Student: The target is a helix-turn-helix domain protein from Gammaproteobacteria: MSDIPTRRYLSERQAADYLGFSPHTLRQSRWSGKLAGIEPPQHIKLGRNVRYELSTLDSWMATATEEARS

The starting nanobody, numbered sequentially along its chain, is: QVQLQESGGGLVQAGGSLRLSCAASGTIYSNNIRGWYRQAPGKEREFVAAINSIGNTVYADSVKGRFTISRDNAKNTVYLQMNSLKPEDTAVYYCAVVTFNFRTASAYSYWGQGTQVTVSS

In silico complex, binder last:
Amino acid sequence: MSDIPTRRYLSERQAADYLGFSPHTLRQSRWSGKLAGIEPPQHIKLGRNVRYELSTLDSWMATATEEARS
Amino acid sequence: QVQLQESGGGLVQAGGSLRLSCAASGTIYSNNIRGWYRQAPGKEREFVAAINSIGNTVYADSVKGRFTISRDNAKNTVYLQMNSLKPEDTAVYYCAVVTFNFRTASAYSYWGQGTQVTVSS
């Protein structure tokens, strides 16, 4: 069962830990629309909670270099 | 500023292996993502693999199971181990880094000059 692909949803703290940010920084990006000057990863709401899909965080990591100023 | 230098490219037969290295000089903030991209003739540059400062990795579907990204922070170097190479892997491989300064809300990216990988049948 551990090898069956499933969608993984992370809490704000877990997403911040995954990316290497503080939870405060990730939270602020949802209000400001910017994470260190680039578009932040998309979040979703599940009831009262904010969640991040792992695949979205992976895609964000794959594209951040091209979105940053060079 | 940051300079990136790729090495380890060359000519290899299909089924073979190569290891690319990307050495960085200059100041990189502790929060960064190091990555590999490639561009074949007549195609757009595509993502290959990335590793962040925590060690989490992402791979393009086309290379999963064959390529491994790793980093050596003491040497400020990132590697791409490429196994089971196919002719379709032929491209110029570029390393890149994005580094984050959360105090100034700035992200900076830097790119290497590229190294040629040629896989013959």
């Amino acid at each position: 069962m551990s090898d069956i692909p499933t969608r993984r949803y992370l809490s704000e703290r877990q997403a911040a830990d995954y990316l290497g940010f503080s939870p405060h920084t990730l939270r602020q990006s949802r209000w400001s629309g910017k994470l260190a000057g680039i578009e932040p990863p998309q979040h979703i709401k599940l009831g009262r909670n904010v969640r991040y899909e792992l695949s979205t965080l992976d895609s964000w990591m794959a594209t951040a270099t091209e979105e940053a100023r060079s | 500023q940051v300079q990136l230098q790729e090495s380890g490219g060359g000519l290899v037969q299909a089924g073979g292996s190569l290891r690319l290295s990307c050495a960085a000089s200059g100041t990189i903030y502790s929060n960064n993502i190091r990555g590999w991209y490639r561009q074949a003739p007549g195609k757009e540059r595509e993502f290959v693999a990335a590793i962040n400062s925590i060690g989490n990795t992402v791979y393009a579907d086309s290379v999963k199971g064959r390529f491994t990204i790793s980093r050596d922070n003491a040497k400020n170097t990132v590697y791409l181990q490429m196994n089971s190479l196919k002719p379709e892997d032929t491209a110029v491989y570029y390393c890149a880094v994005v580094t984050f300064n959360f105090r100034t809300a700035s992200a900076y990216s830097y790119w290497g000059q590229g190294t040629q990988v040629t896989v013959s049948s």

Tutor: All structures and outcomes here are computed, not measured.

Student: The first candidate changes binder Ser106 to Val and Ser109 to Tyr in CDR3. Ser106 grazes target Ala36, while Ser109 hydrogen-bonds to the backbone of target Thr65 and Arg69. How is the favourability of binding affected?

Tutor: It is predicted to fall sharply. No reliable pose emerges, so contacts cannot say which replacement is responsible.

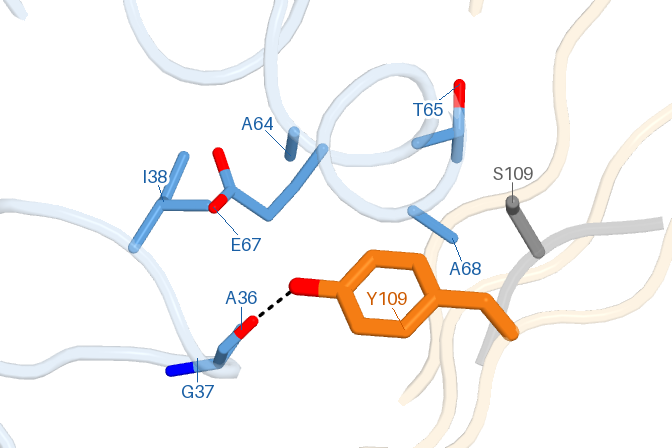
Binder Ser109 to Tyr, with the old side chain gray, the new one orange, and target residues including Thr65 and Ala68 blue. In every panel, a dashed line is a polar contact in that particular model; the discussion ignores those that don't recur across predictions.

Student: Binder Asn52 in CDR2 hydrogen-bonds to target Tyr18's backbone and touches target Met61. Does Asn52 to Thr make a weaker or stronger partner?

Tutor: Much weaker, the predictions suggest, with no dependable pose. Threonine may be too short to replace the amide's bond.

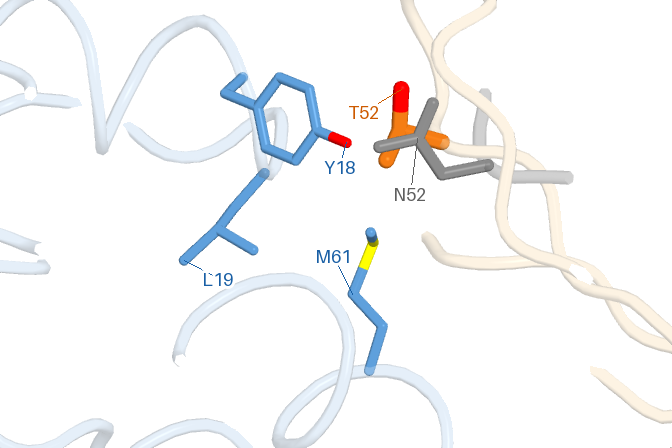
Binder Asn52 to Thr beside target Tyr18, Leu19 and Met61.

Student: Binder Ala105 in CDR3 shares a backbone hydrogen bond with target Gly37. Does Ala105 to Asn weaken binding?

Tutor: No, it strengthens predicted binding, and this candidate becomes the parent for further replacements. Asn105 keeps that bond, rests against target Ala36, and adds hydrogen bonds to the backbone of Ala36 and Gly37. Its amide probably suits this loop's exposed backbone.

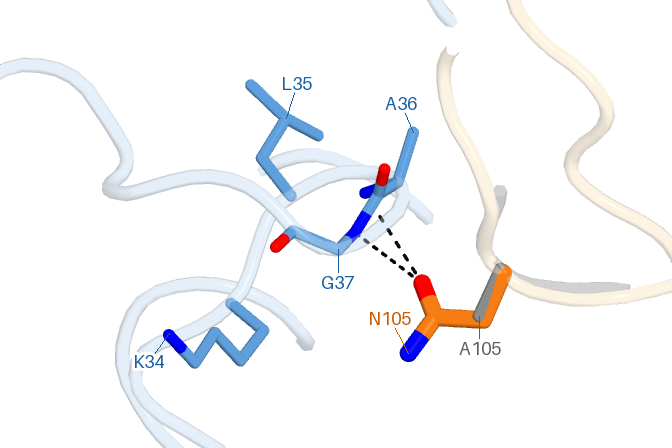
Binder Ala105 to Asn beside target Ala36 and Gly37.

Student: Binder Asn56 in CDR2 hydrogen-bonds to target Tyr18, and binder Val98 in CDR3 touches target Ala64 and Thr65. Would Asn56 to Lys with Val98 to Asn bind better or worse than the parent?

Tutor: Far worse, by prediction, with no trustworthy pose. Losing the hydrogen bond or burying a polar amide against the helix could each be costly.

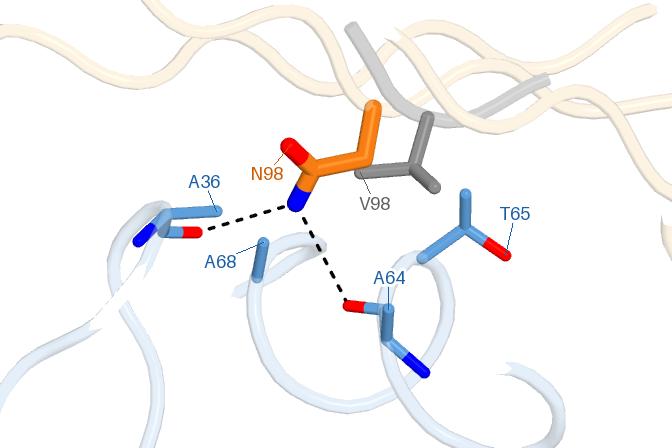
Binder Val98 to Asn beside target Ala64 and Thr65.

Student: Binder Asn56 bonds to target Tyr18, and binder Ser109 to target Thr65 and Arg69. How do Asn56 to Thr and Ser109 to Val affect the favourability of binding?

Tutor: It goes up in the predictions, and both are carried forward. Thr56 keeps the Tyr18 bond and adds contact with target Met61. Val109 touches target Thr65, Ala68 and Ser70, retaining the backbone bond to Arg69. Binder Asn52 gains a bond to target Leu19, though binder Asn105 loses its bond to Ala36. Improved packing may explain the gain, but neither replacement can be credited alone.

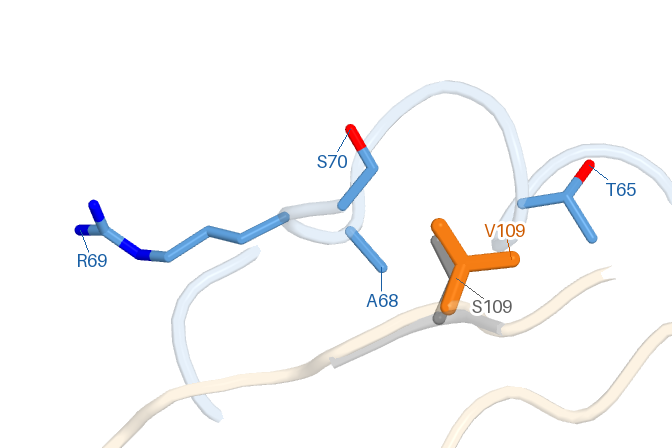
Binder Ser109 to Val beside target Thr65, Ala68, Arg69 and Ser70.

Student: Binder Asn31 in CDR1 bonds to target Gly20's backbone and lies against target Phe21. Is the Asn31 to His candidate a weaker or stronger partner?

Tutor: Weaker, it appears from the modelling. Histidine keeps both interactions, so the local contacts do not explain the drop.

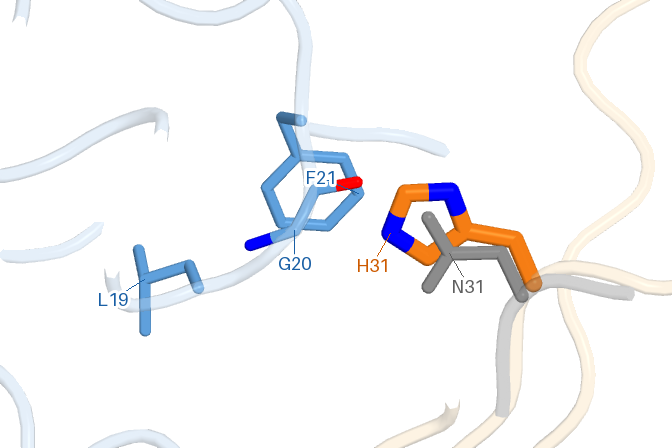
Binder Asn31 to His beside target Gly20 and Phe21.

Student: Binder Val109 sits against target Thr65, Ala68 and Ser70. Does Val109 to Trp weaken binding?

Tutor: Yes, predicted binding weakens greatly. Tryptophan reaches target Ile38 and Glu67 and bonds to Ala64, but binder positions 107 and 109 both lose their backbone bonds to target Arg69. The bulky ring probably pushes these backbones apart.

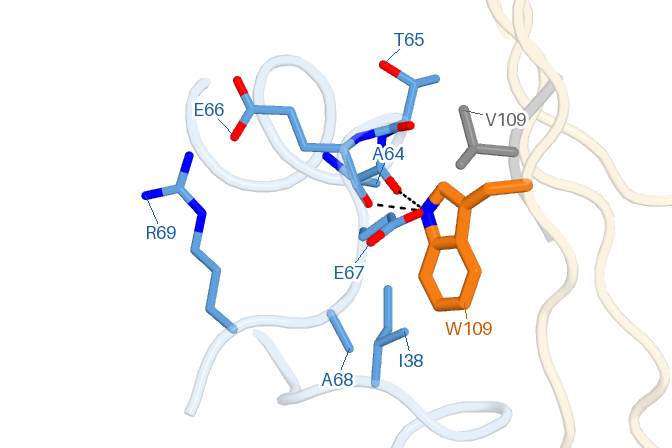
Binder Val109 to Trp beside target Ile38, Ala64, Thr65 and Arg69.

Student: Binder Tyr108 in CDR3 leans on target Arg69. Would Tyr108 to Asp bind better or worse than the parent?

Tutor: Neither; it is predicted to be about the same, so the parent stays. Aspartate only brushes target Ala68 and Arg69 and forms no salt bridge. The ring's contact seems dispensable.

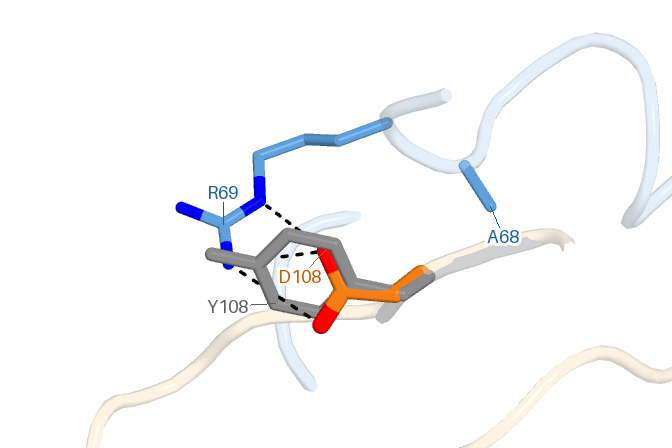
Binder Tyr108 to Asp beside target Ala68 and Arg69.

Student: Binder Asn52 now bonds to the backbone of target Tyr18 and Leu19. What does Asn52 to Phe do to the favourability of binding?

Tutor: The computed favourability drops steeply, and the pose is uncertain. Phenylalanine's side chain cannot hydrogen-bond. Since threonine also fares badly, the site probably needs both asparagine's polarity and its reach.

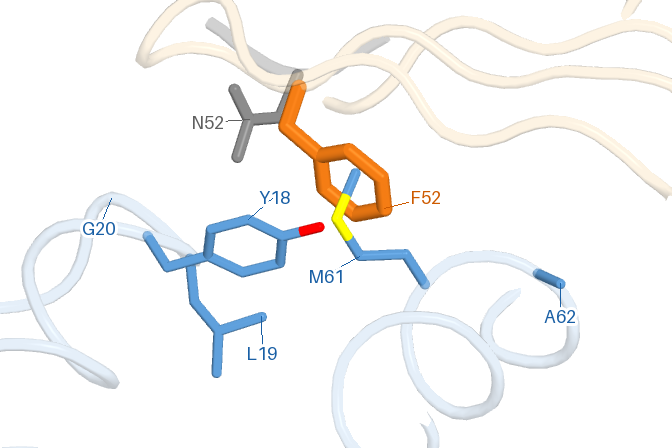
Binder Asn52 to Phe, laid onto the parent's pose, beside target Tyr18, Leu19 and Met61.

Student: Binder Asn105 contacts target Ala36 and Gly37, and binder Tyr108 touches target Arg69. Do Asn105 to Leu and Tyr108 to Phe make a weaker or stronger partner?

Tutor: Far weaker, as modelled. Neither new residue holds a lasting target contact. Losing the amide's hydrogen bond is a plausible cause, though it is not isolated here.

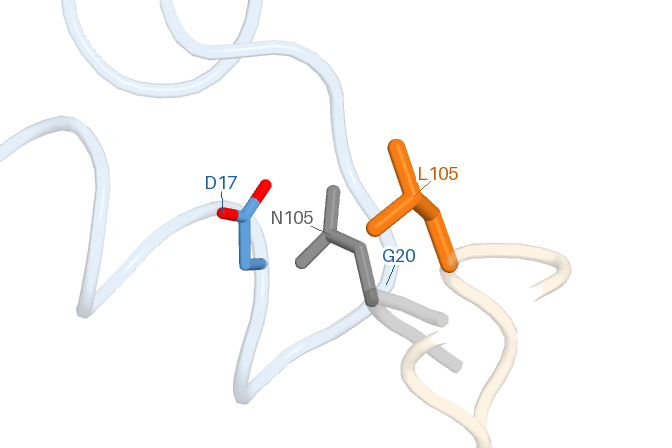
Binder Asn105 to Leu, with the parent laid onto the new pose, beside target Asp17 and Gly20.

Student: Binder Tyr29 in CDR1 has no stable contact, Ile54 in CDR2 touches target Gly20, and Phe102 in CDR3 touches target Phe21. Do Tyr29 to Ser, Ile54 to Val and Phe102 to Val weaken binding?

Tutor: No, they are predicted to strengthen it, and all three enter the parent. Ser29 still lacks a stable contact, Val54 keeps Gly20, and Val102 touches target Phe21 and Thr25. Binder Phe100 gains target Ile38, and binder Asn105 regains its Ala36 bond. Smaller side chains may let the loops settle closer, but their separate contributions are unknown.

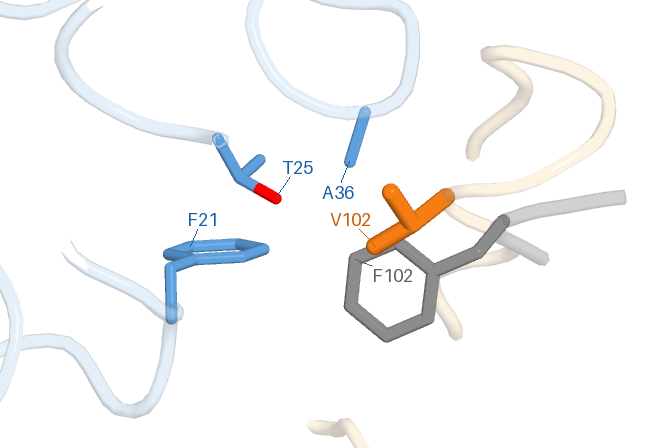
Binder Phe102 to Val beside target Phe21, Thr25 and Ala36.

Student: Binder Asn52 bonds to target Tyr18 and Leu19, while Val58 in CDR2 rests on target Asp58 and Met61. Would Asn52 to Thr with Val58 to Tyr bind better or worse?

Tutor: Far worse than the parent, by prediction, with no credible pose. Thr52 is already damaging alone, so this says little about tyrosine.

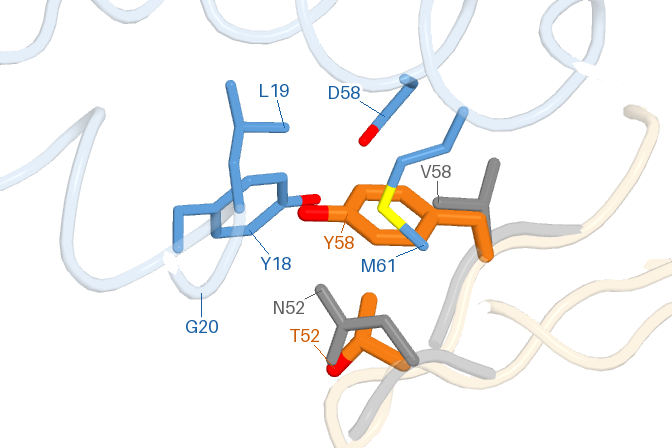
Binder Asn52 to Thr and Val58 to Tyr, laid onto the parent's pose, beside target Tyr18, Leu19, Asp58 and Met61.

Student: Binder Asn105 bonds to target Ala36 and Gly37, and binder Ala107 touches target Ala68 and pairs with Arg69's backbone. How do Asn105 to His and Ala107 to Phe affect the favourability of binding?

Tutor: It is expected to go down a long way, and no clear pose emerges. Histidine may miss the amide's bonds, or phenylalanine may crowd the backbone pairing.

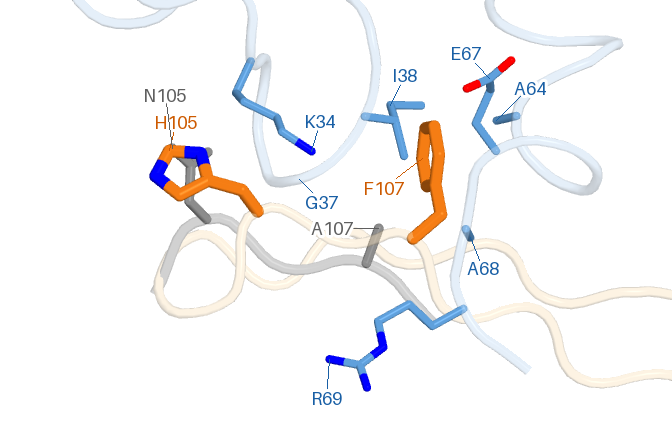
Binder Asn105 to His and Ala107 to Phe, laid onto the parent's pose, beside target Gly37, Ala68 and Arg69.

Student: Binder Ser106 skims target Ala36 and Gly37, where binder Asn105 bonds. Do Asn105 to Tyr and Ser106 to Tyr give a weaker or stronger partner?

Tutor: Weaker, the predictions indicate. Tyr106 touches and hydrogen-bonds to target Arg69, but Tyr105 hardly reaches Gly37. Binder Phe100 also loses target Trp60, and binder Val102 loses target Phe21. The new bond apparently cannot offset these losses.

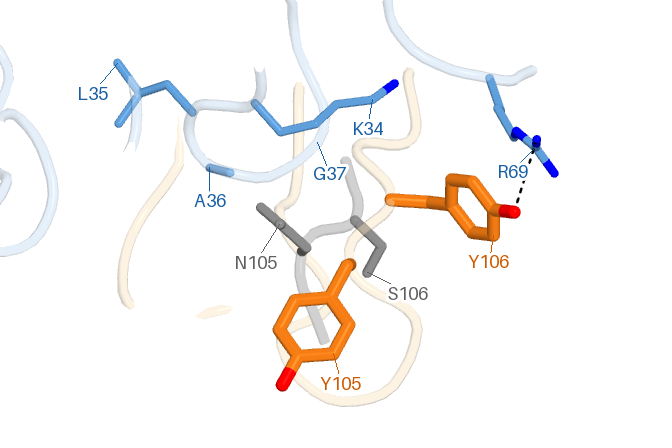
Binder Asn105 to Tyr and Ser106 to Tyr beside target Ala36, Gly37 and Arg69.

Student: Binder Thr57 in CDR2 scarcely meets target Tyr18. Does Thr57 to Phe weaken binding?

Tutor: No, predicted binding looks unaffected, and the parent stays. Phenylalanine makes equally little contact, probably because this position lies outside the main interface.

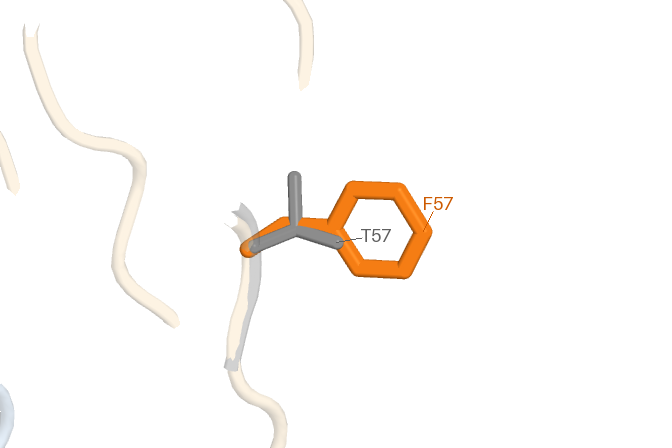
Binder Thr57 to Phe, with no target residue close enough to draw.

Student: With binder Asn105 bonding to target Ala36 and Gly37, and binder Tyr108 against target Arg69, would Asn105 to Leu plus Tyr108 to Met bind better or worse?

Tutor: Worse than the parent, as computed. Methionine keeps the Arg69 contact, whereas leucine only grazes the loop. That points to the lost hydrogen bonds, without proving it.

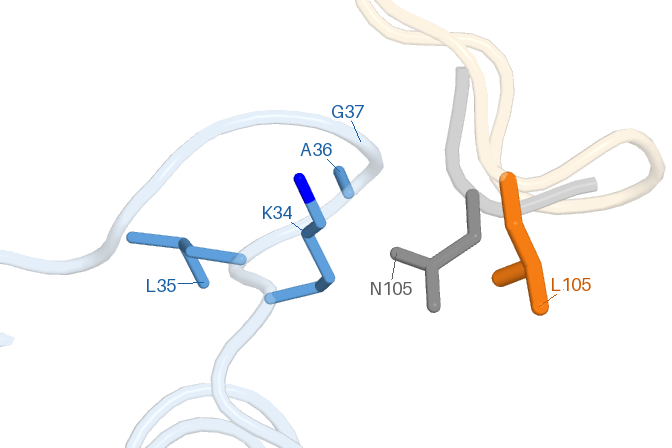
Binder Asn105 to Leu beside target Ala36 and Gly37.

Student: Binder Val58 touches target Asp58 and Met61, and binder Tyr108 touches target Arg69. How do Val58 to Met and Tyr108 to Met affect the favourability of binding?

Tutor: It falls heavily in the predictions, leaving no reliable pose. Met108 keeps its contact in the previous candidate, so crowding of the helix by the longer Met58 is the likelier cause, though unproven.

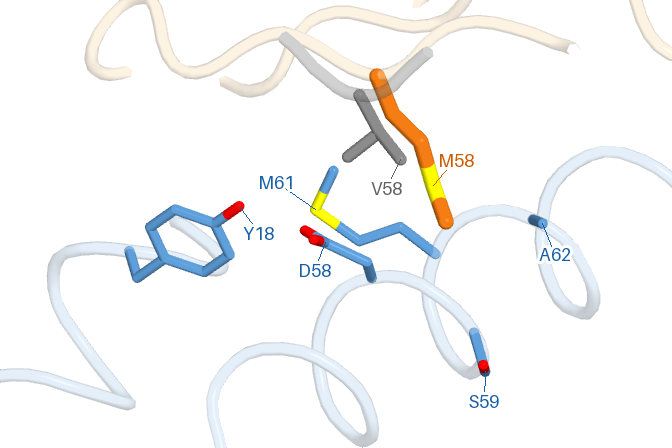
Binder Val58 to Met beside target Asp58, Met61 and Ala62.

Student: Which design is best overall?

Tutor: The one carrying Tyr29 to Ser, Ile54 to Val, Asn56 to Thr, Phe102 to Val, Ala105 to Asn and Ser109 to Val. It is predicted to bind far better than the start, with a confidently modelled interface: QVQLQESGGGLVQAGGSLRLSCAASGTISSNNIRGWYRQAPGKEREFVAAINSVGTTVYADSVKGRFTISRDNAKNTVYLQMNSLKPEDTAVYYCAVVTFNVRTNSAYVYWGQGTQVTVSS

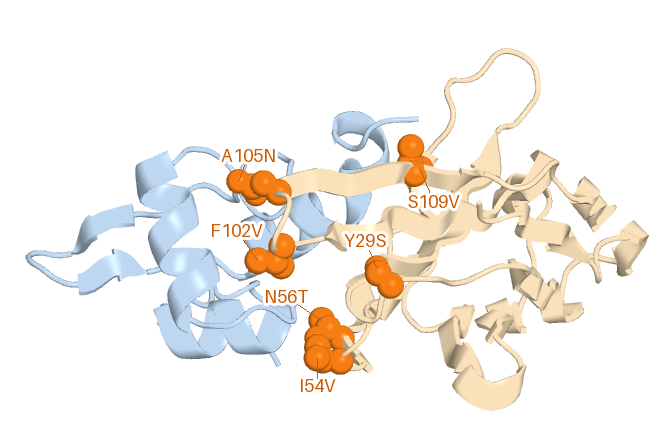
The final complex, with the target pale blue, the binder pale orange and the changed side chains as orange spheres.

Student: What does this target want from a binder?

Tutor: The predictions favour compact polar side chains that hydrogen-bond to its backbone: binder Asn31 to target Gly20, Asn52 to target Tyr18 and Leu19, Thr56 to target Tyr18, and Asn105 to target Ala36 and Gly37.

They also favour modest hydrophobic side chains, with binder Val58, Val98 and Val109 along the target helix spanning Asp58 to Thr65, and binder Val102 on target Phe21. Binder Ile33 and Phe100 cover target Trp60, while framework Tyr37, Phe47 and Trp111 line the helix, though these five go untested. Binder Ala107 and Val109 pair with target Arg69's backbone.

Binder positions 57 and 108 look more tolerant. The predictions argue against replacing the amides at 31, 52 and 105, and against bulk at 109 and probably 58.